# Substitutions in a minibinder against a DUF6942 family protein

The starting design is a 67-residue minibinder whose acidic N-terminal loop and two helices lie against a DUF6942 family protein from Gammaproteobacteria.

Target sequence: MSHLVGLGDSNFRLAIYIENRPPLDEYQNLMSLRPMQSGEISHIAQSTGNHWRKIFNVYAKLIDQLWPSAYNSWQDYRDHKLLQAGSQLALLFSKPDISVAGRIHVIAGKGYAAKLGYDIEKLSQPVVEGGKDFGVSVDQSLIVIPYLDYRQLSNAKIDLLVELIGQLTPSGQ

Starting design: DDDDDDDDEENLTPRERRRLQRRERRERREHIRYLRRLLRNQPLSPRDRQFIQIFIRILERMNRQQQ

This is the structural model for those sequences.
Amino acid sequence: MSHLVGLGDSNFRLAIYIENRPPLDEYQNLMSLRPMQSGEISHIAQSTGNHWRKIFNVYAKLIDQLWPSAYNSWQDYRDHKLLQAGSQLALLFSKPDISVAGRIHVIAGKGYAAKLGYDIEKLSQPVVEGGKDFGVSVDQSLIVIPYLDYRQLSNAKIDLLVELIGQLTPSGQ
Amino acid sequence: DDDDDDDDEENLTPRERRRLQRRERRERREHIRYLRRLLRNQPLSPRDRQFIQIFIRILERMNRQQQ
Repeated sequence: MSHLVGLGDSNFRLAIYIENRPPLDEYQNLMSLRPMQSGEISHIAQSTGNHWRKIFNVYAKLIDQLWPSAYNSWQDYRDHKLLQAGSQLALLFSKPDISVAGRIHVIAGKGYAAKLGYDIEKLSQPVVEGGKDFGVSVDQSLIVIPYLDYRQLSNAKIDLLVELIGQLTPSGQ
Repeated sequence: DDDDDDDDEENLTPRERRRLQRRERRERREHIRYLRRLLRNQPLSPRDRQFIQIFIRILERMNRQQQ
């Protein structure tokens, strides 16, 4: 039975799948998918440090470019909308469920993707050399990307990811 | 370091920024060459062929926009 565990909107249209959870008891023991609350991202960052701050920053930058909002900056979007109710986004600690149409699945890290059964070399239709950390499955609307780490997912690679996500609109079902 | 409101690339010196941009442009050119080789040499479904062609156009556009 496929049960979702993570942070975000249960009606998500895009989810990022990440292997690790914030190192706080609430998240380590989380058993369901629930929206984040205003101020919760800041609380995680203040309580755990720069690693999770950068993860949320990269996510916010990605979405701000992909689906521009009325907010003045990606920082404002991060703080007021990202992964909250109505965002249509999720950060999932459980595995993808590709049976629901109209969702885009982004797996952060080739090692984690392989553990989940999504070997990048079997998915990497367009990416081999110089982009070995990217893999795409058009049929499953799924992308494997580098870790959500600013050293591995540069602004240029975020731009590429935005373009690729735009091309993964589920084709007629 | 506690710089959650900063874009990490904004903190690069002009020299470091140029080096990053040259590396990324080279990576994109190598990527385009690989994708074109796939189009020439592999039996591809129409859907895969179309996606690869779009991917190439995206990479070419990104290279032009950084000149």

The binder's loop reaches target Asn50, Arg78 and Asn155, while helix 1 meets target Ser154 and Pro126 through Val128. Helix 2 lays a largely hydrophobic face across target Val136, Val138 and the helix bearing Leu160, Glu163, Leu164 and Gln167. All structures, and all effects on binding, are computed rather than measured. Each candidate derives from the best design so far, called the baseline.

## D4V and E24G

The binder bearing D4V and E24G is predicted to engage the target far less tightly than the baseline does. Binder Asp4 only grazes target Arg53 and Asn57, whereas Glu24 in helix 1 hydrogen-bonds to target Ser154. The candidate cannot be placed reliably. Glycine removes that bonding group and may loosen the helix, but neither substitution is isolated.

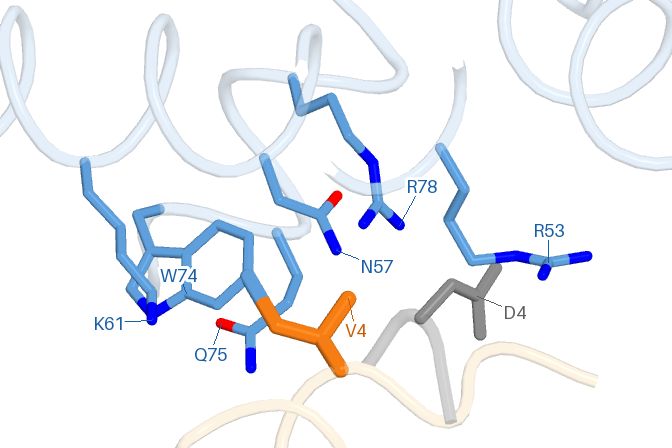
D4V is shown near target Arg53, Asn57 and Arg78, with the old side chain gray, the new one orange and target residues blue. Each close-up shows one of several predicted models, with close polar atoms joined by dashes; only those that persist from model to model count as bonds in the text.

## D4E

D4E makes predicted binding essentially no different. The longer acid loses the loop residue's faint contacts with target Arg53 and Asn57, suggesting that they contribute little here. The baseline retains Asp4.

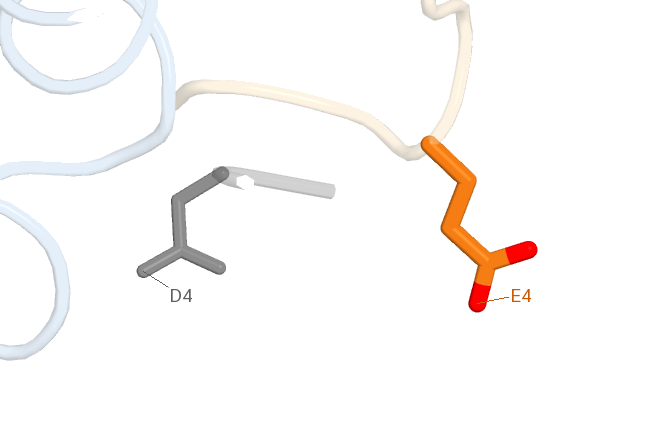
D4E is shown with the old binder laid onto the new pose and no target residue close enough to draw.

## E9Y

E9Y is a large downgrade to modelled binding. Glu9 in the binder's loop rests against target Asn155 and hydrogen-bonds to its backbone. With tyrosine, no dependable arrangement emerges, perhaps because the bulky ring cannot reproduce the carboxylate's geometry.

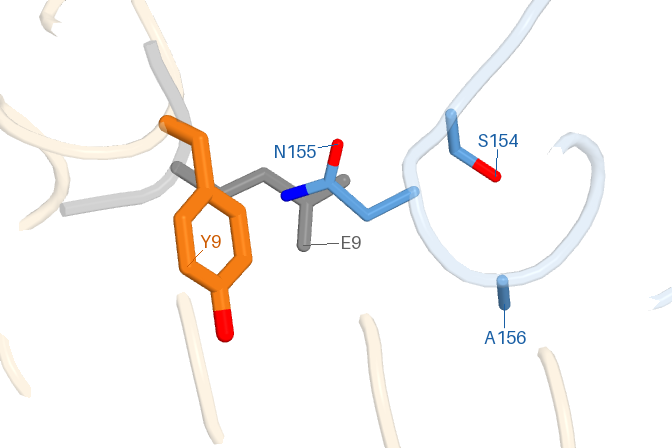
E9Y is laid onto the earlier pose beside target Ser154, Asn155 and Ala156.

## D1W

For the D1W candidate, computed binding is on par with the baseline's. The binder's first residue trades a backbone hydrogen bond to target Asn50 for contact with target Ala45, Arg53 and Arg78. The added aromatic surface brings no net benefit, and Asp1 stays.

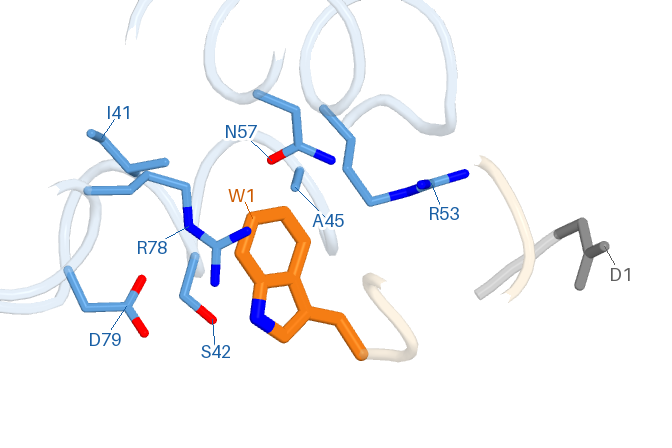
D1W is shown near target Ala45, Arg53 and Arg78, with the old binder laid onto the new pose.

## D1Y and F51L

The binder bearing D1Y and F51L is expected to hold the target much less tightly than the baseline does. Phe51 in helix 2 nestles among target Pro126, Val136, Val138 and Gln167, and the candidate's placement is uncertain. Since binder position 1 tolerates tryptophan, loss of the phenyl ring is the likelier cause, though this remains an inference.

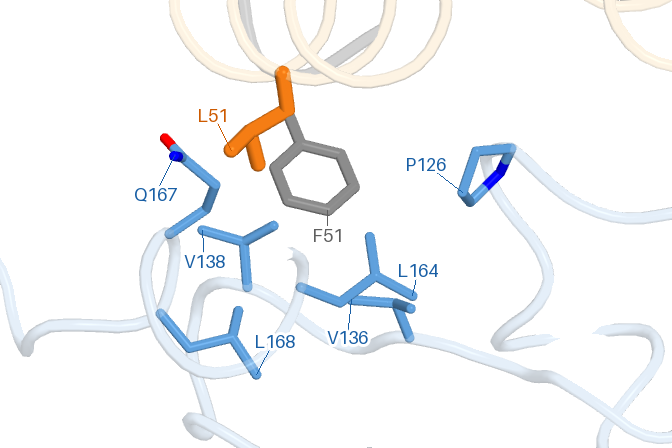
F51L is laid onto the earlier pose among target Pro126, Val136, Val138 and Gln167.

## D5N and E27Q

D5N and E27Q leave predicted binding about the same. Replacing the acids with amides removes the salt bridge from binder Asp5 to target Arg78 and a glancing contact from Glu27 in helix 1 to target Lys157. A new hydrogen bond from binder Glu9 to target Asn155 may compensate. Neither substitution is retained.

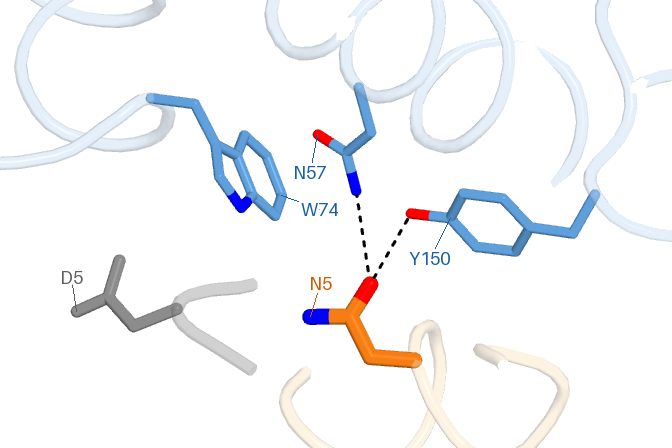
D5N is shown near target Asn57, Trp74 and Tyr150, with the old binder laid onto the new pose.

## L59I

L59I is a severe downgrade to computed binding. Leu59 in helix 2 sits against target Leu160, and the isoleucine candidate finds no convincing position. Isoleucine is equally large but branches closer to the backbone, which may spoil the fit or weaken the helix.

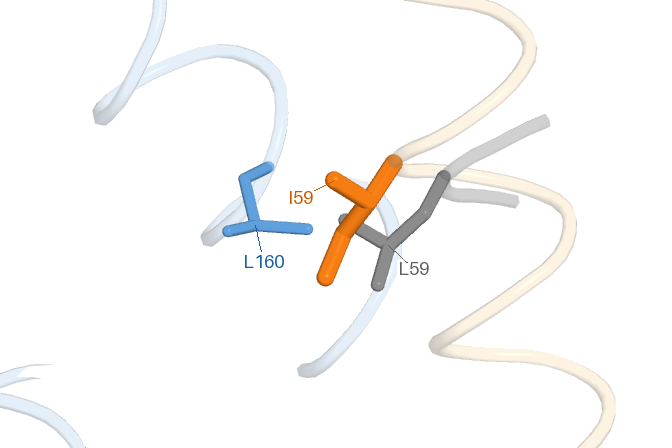
L59I is shown beside target Leu160.

## E24L

For the E24L candidate, predicted binding is far weaker than the baseline's. Leucine cannot supply the hydrogen bond from binder Glu24 to target Ser154, and the complex becomes poorly defined. Because leucine suits helices, lost polarity is a plausible explanation, one that also fits the earlier glycine candidate.

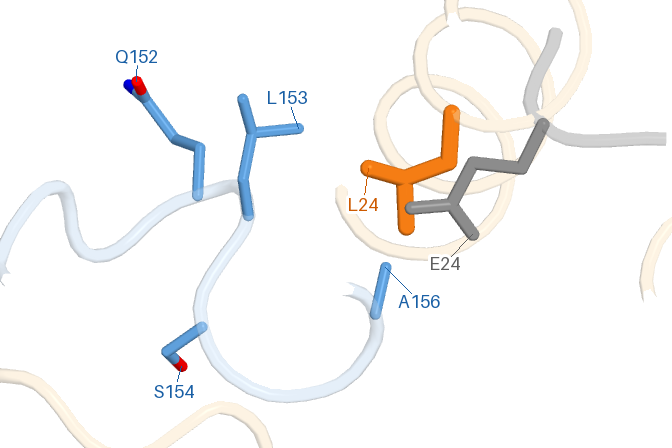
E24L is shown near target Gln152, Ser154 and Ala156.

## D3T and R61M

The binder bearing D3T and R61M is modelled as engaging the target far less tightly than the baseline does. Binder Asp3 merely brushes target Asn50 and Lys54, while Arg61 in helix 2 forms a salt bridge with target Glu163. The candidate has no reliable placement. Methionine's lack of charge may matter, but the two effects cannot be separated.

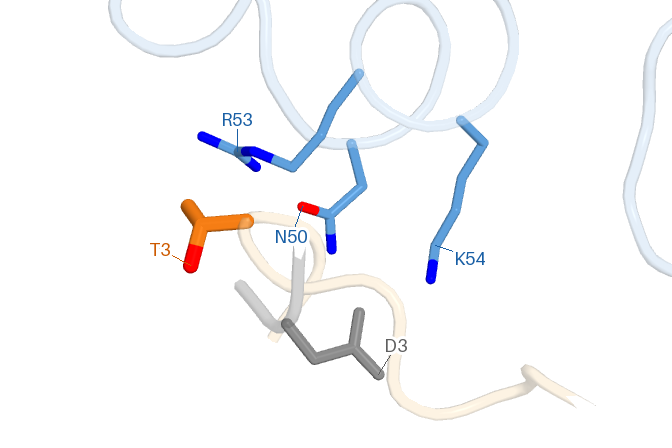
D3T is laid onto the earlier pose near target Asn50, Arg53 and Lys54.

## D8T

D8T makes predicted binding stronger. In the binder's loop, Asp8 skims target Lys61 and Tyr150, and threonine skims only Tyr150. Nearby, binder Glu9 settles against target Tyr150, and binder Glu10 gains a salt bridge to target Lys61 and a hydrogen bond to target Asn155. Removing one charge from the acidic run may let its neighbours settle better. D8T enters the baseline.

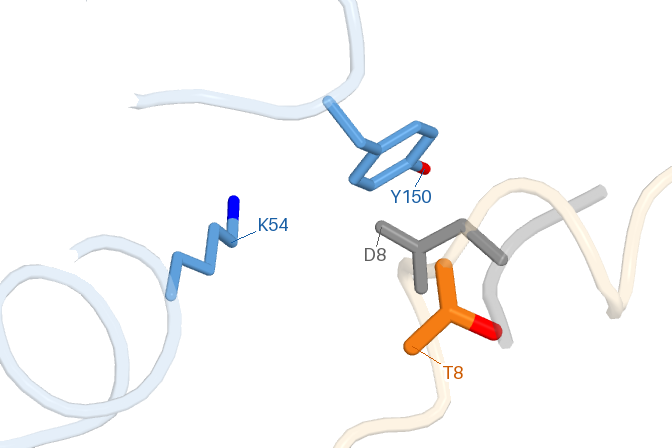
D8T is shown near target Lys54 and Tyr150.

## D7L

D7L is an upgrade to modelled binding. Binder Asp7 forms salt bridges with target Lys54 and Arg151, and both touches and hydrogen-bonds to target Tyr150. Leucine instead lies against target Asn50, Arg53 and Lys54. Binder Glu9 and Tyr34 also lose contact with target Tyr150 and Val128, respectively. Covering the aliphatic stems of the basic side chains may outweigh these losses, since exposed salt bridges compete with water. D7L is carried forward.

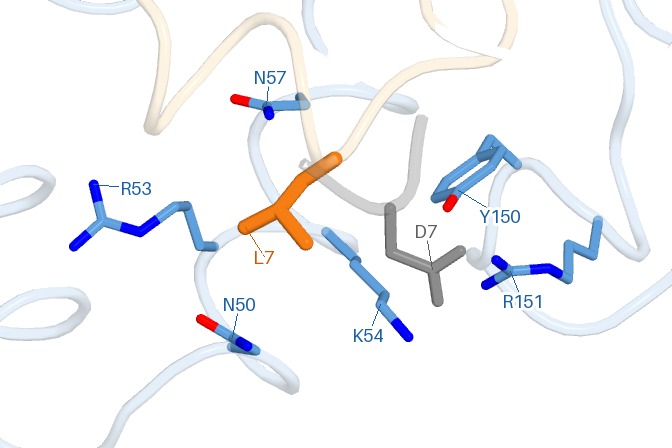
D7L is shown among target Asn50, Arg53, Lys54, Tyr150 and Arg151.

## E24D and I54A

For the candidate with E24D and I54A, computed binding is stronger than the baseline's. Binder Asp24 keeps the hydrogen bond to target Ser154, adds contact with target Ala156, and turns a simple contact with target Lys157 into a salt bridge. In helix 2, the smaller Ala54 still meets target Gln167. Binder Asp4 gains contact with target Arg53 and a backbone hydrogen bond to target Asn57, while binder Asp5 reaches target Gln75. The shorter acid appears well placed, although neither substitution can be credited alone. Both join the baseline.

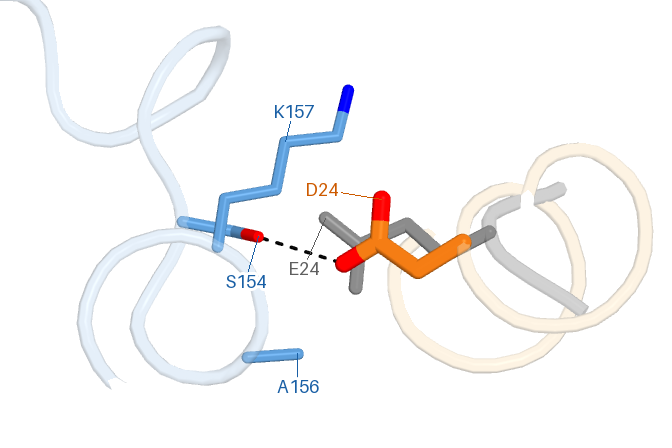
E24D is shown beside target Ser154, Ala156 and Lys157.

## R61H

The binder bearing R61H is predicted to engage the target less tightly than the baseline does. Binder Arg61 pairs with target Glu163, whereas histidine makes no lasting contact. Being shorter and mostly uncharged, it probably cannot replace the salt bridge.

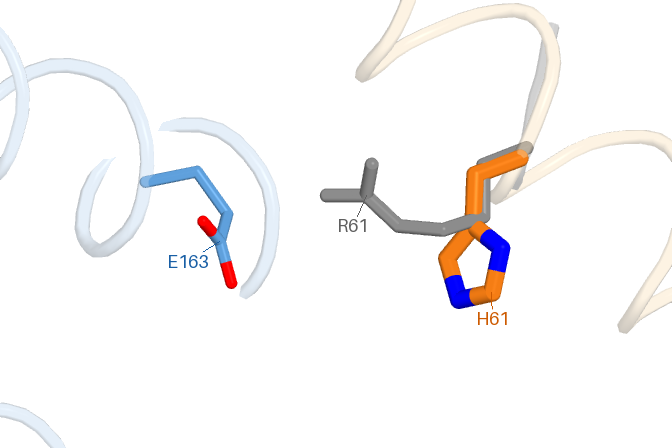
R61H is shown beside target Glu163.

## R47L and F51L

R47L and F51L make modelled binding much weaker. Arg47 in helix 2 lies against target Val138, hydrogen-bonds to its backbone and pairs with target Asp139; leucine keeps none of this. Binder Leu51 retains target Val138 and Gln167 but loses the ring's reach to Val136, Leu164 and Leu168. Binder Ala54 and Ile58 also part from target Gln167. Either substitution could contribute to this apparent loosening of helix 2.

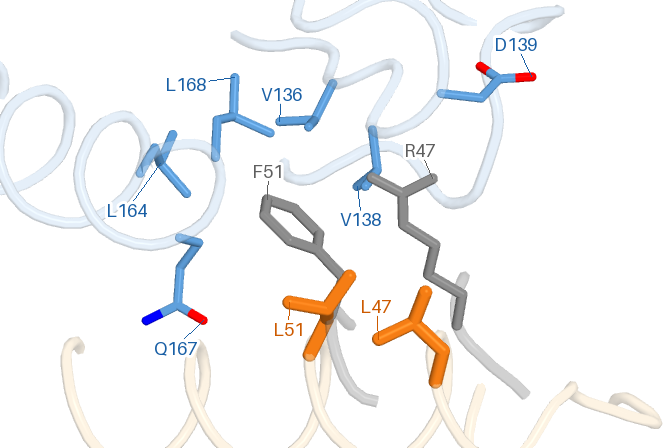
F51L and R47L are shown near target Val136, Val138, Asp139, Leu164, Gln167 and Leu168.

## R23G and I58L

R23G with I58L is a large downgrade to predicted binding. Arg23 in helix 1 hydrogen-bonds to the backbone of target Arg151, despite lying near the like-charged target Lys157. Ile58 in helix 2 rests against target Glu163 and Gln167. The candidate's position is unresolved, so its contacts cannot distinguish a cost of flexible glycine from one of altered branching.

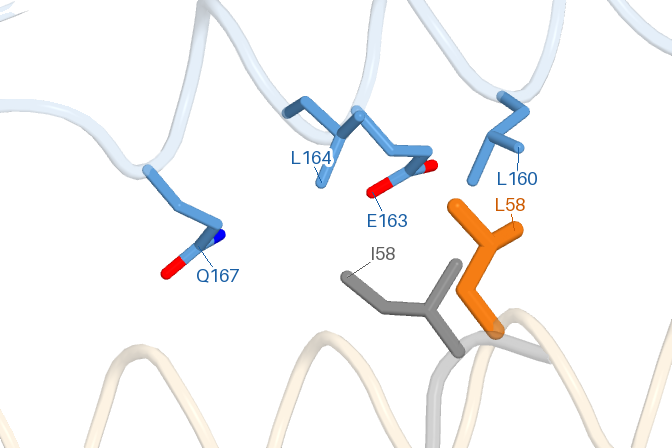
I58L is shown among target Leu160, Glu163, Leu164 and Gln167.

## H31M

For the H31M candidate, expected binding is comparable to the baseline's. His31 in helix 1 touches target Val127, whereas flexible methionine reaches target Gly130, Gly131 and Leu160. Binder Asp5 meanwhile loses target Gln75. The exchange appears even, and His31 stays.

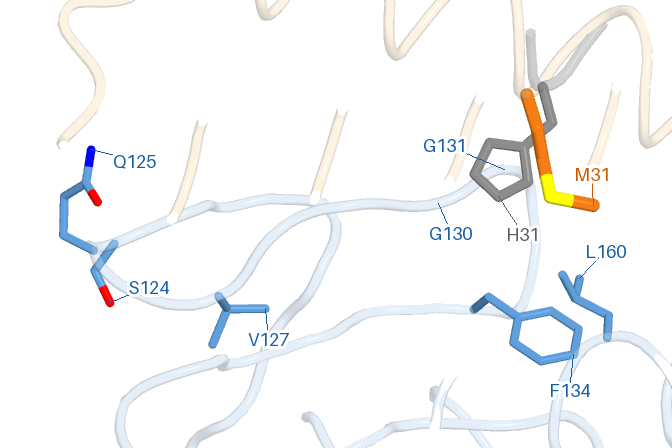
H31M is shown near target Val127, Gly130, Gly131 and Leu160.

## E30H and M62F

The binder bearing E30H and M62F is computed to hold the target less tightly than the baseline does. In helix 1, histidine replaces an acid close to target Glu129 and grazes target Gly130, while binder Tyr34 gains contact with that glutamate. In helix 2, Met62 meets target Ala156 and Leu160; phenylalanine shifts to target Asp159, Leu160 and Glu163. A rigid ring beside two acids may fit poorly, but its effect is not isolated.

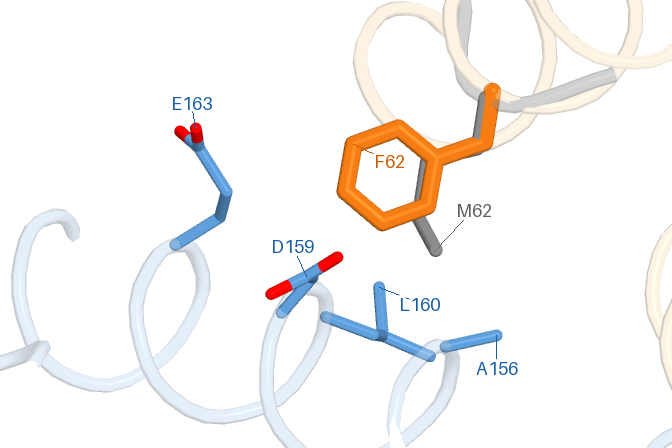
M62F is shown among target Ala156, Asp159, Leu160 and Glu163.

## The design with D7L, D8T, E24D and I54A

The best design carries these four substitutions. It is predicted to bind far more strongly than the starting design, with a confidently modelled interface.

Final design: DDDDDDLTEENLTPRERRRLQRRDRRERREHIRYLRRLLRNQPLSPRDRQFIQAFIRILERMNRQQQ

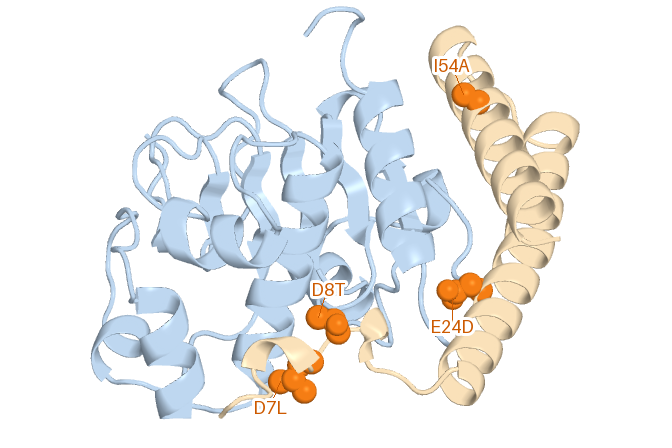
The final complex is shown with the target pale blue, the binder pale orange and side chains that differ from the start as orange spheres.

The predictions favor a closely fitted hydrophobic face on helix 2. Binder Phe51 spans the target patch around Val136, Val138 and Leu164, while binder Phe55, Ile58, Leu59 and Met62 follow the target helix bearing Leu160. Binder Arg47 and Arg61 flank this face with long, positive side chains for target Asp139 and Glu163, and alanine suffices at binder position 54.

In helix 1, they favor an acid at position 24 facing target Ser154 and Lys157. In the binder's loop, they favor leucine at 7 and threonine at 8, with Glu9 and Glu10 retained near target Asn155 and Lys61. Binder positions 1, 4, 5, 27 and 31 each tolerate some change.

They disfavor isoleucine at binder position 59, leucine at 24, tyrosine at 9 and histidine at 61. Shrinking binder Phe51 and placing glycine in helix 1 also look unfavorable, although that evidence comes only from paired substitutions.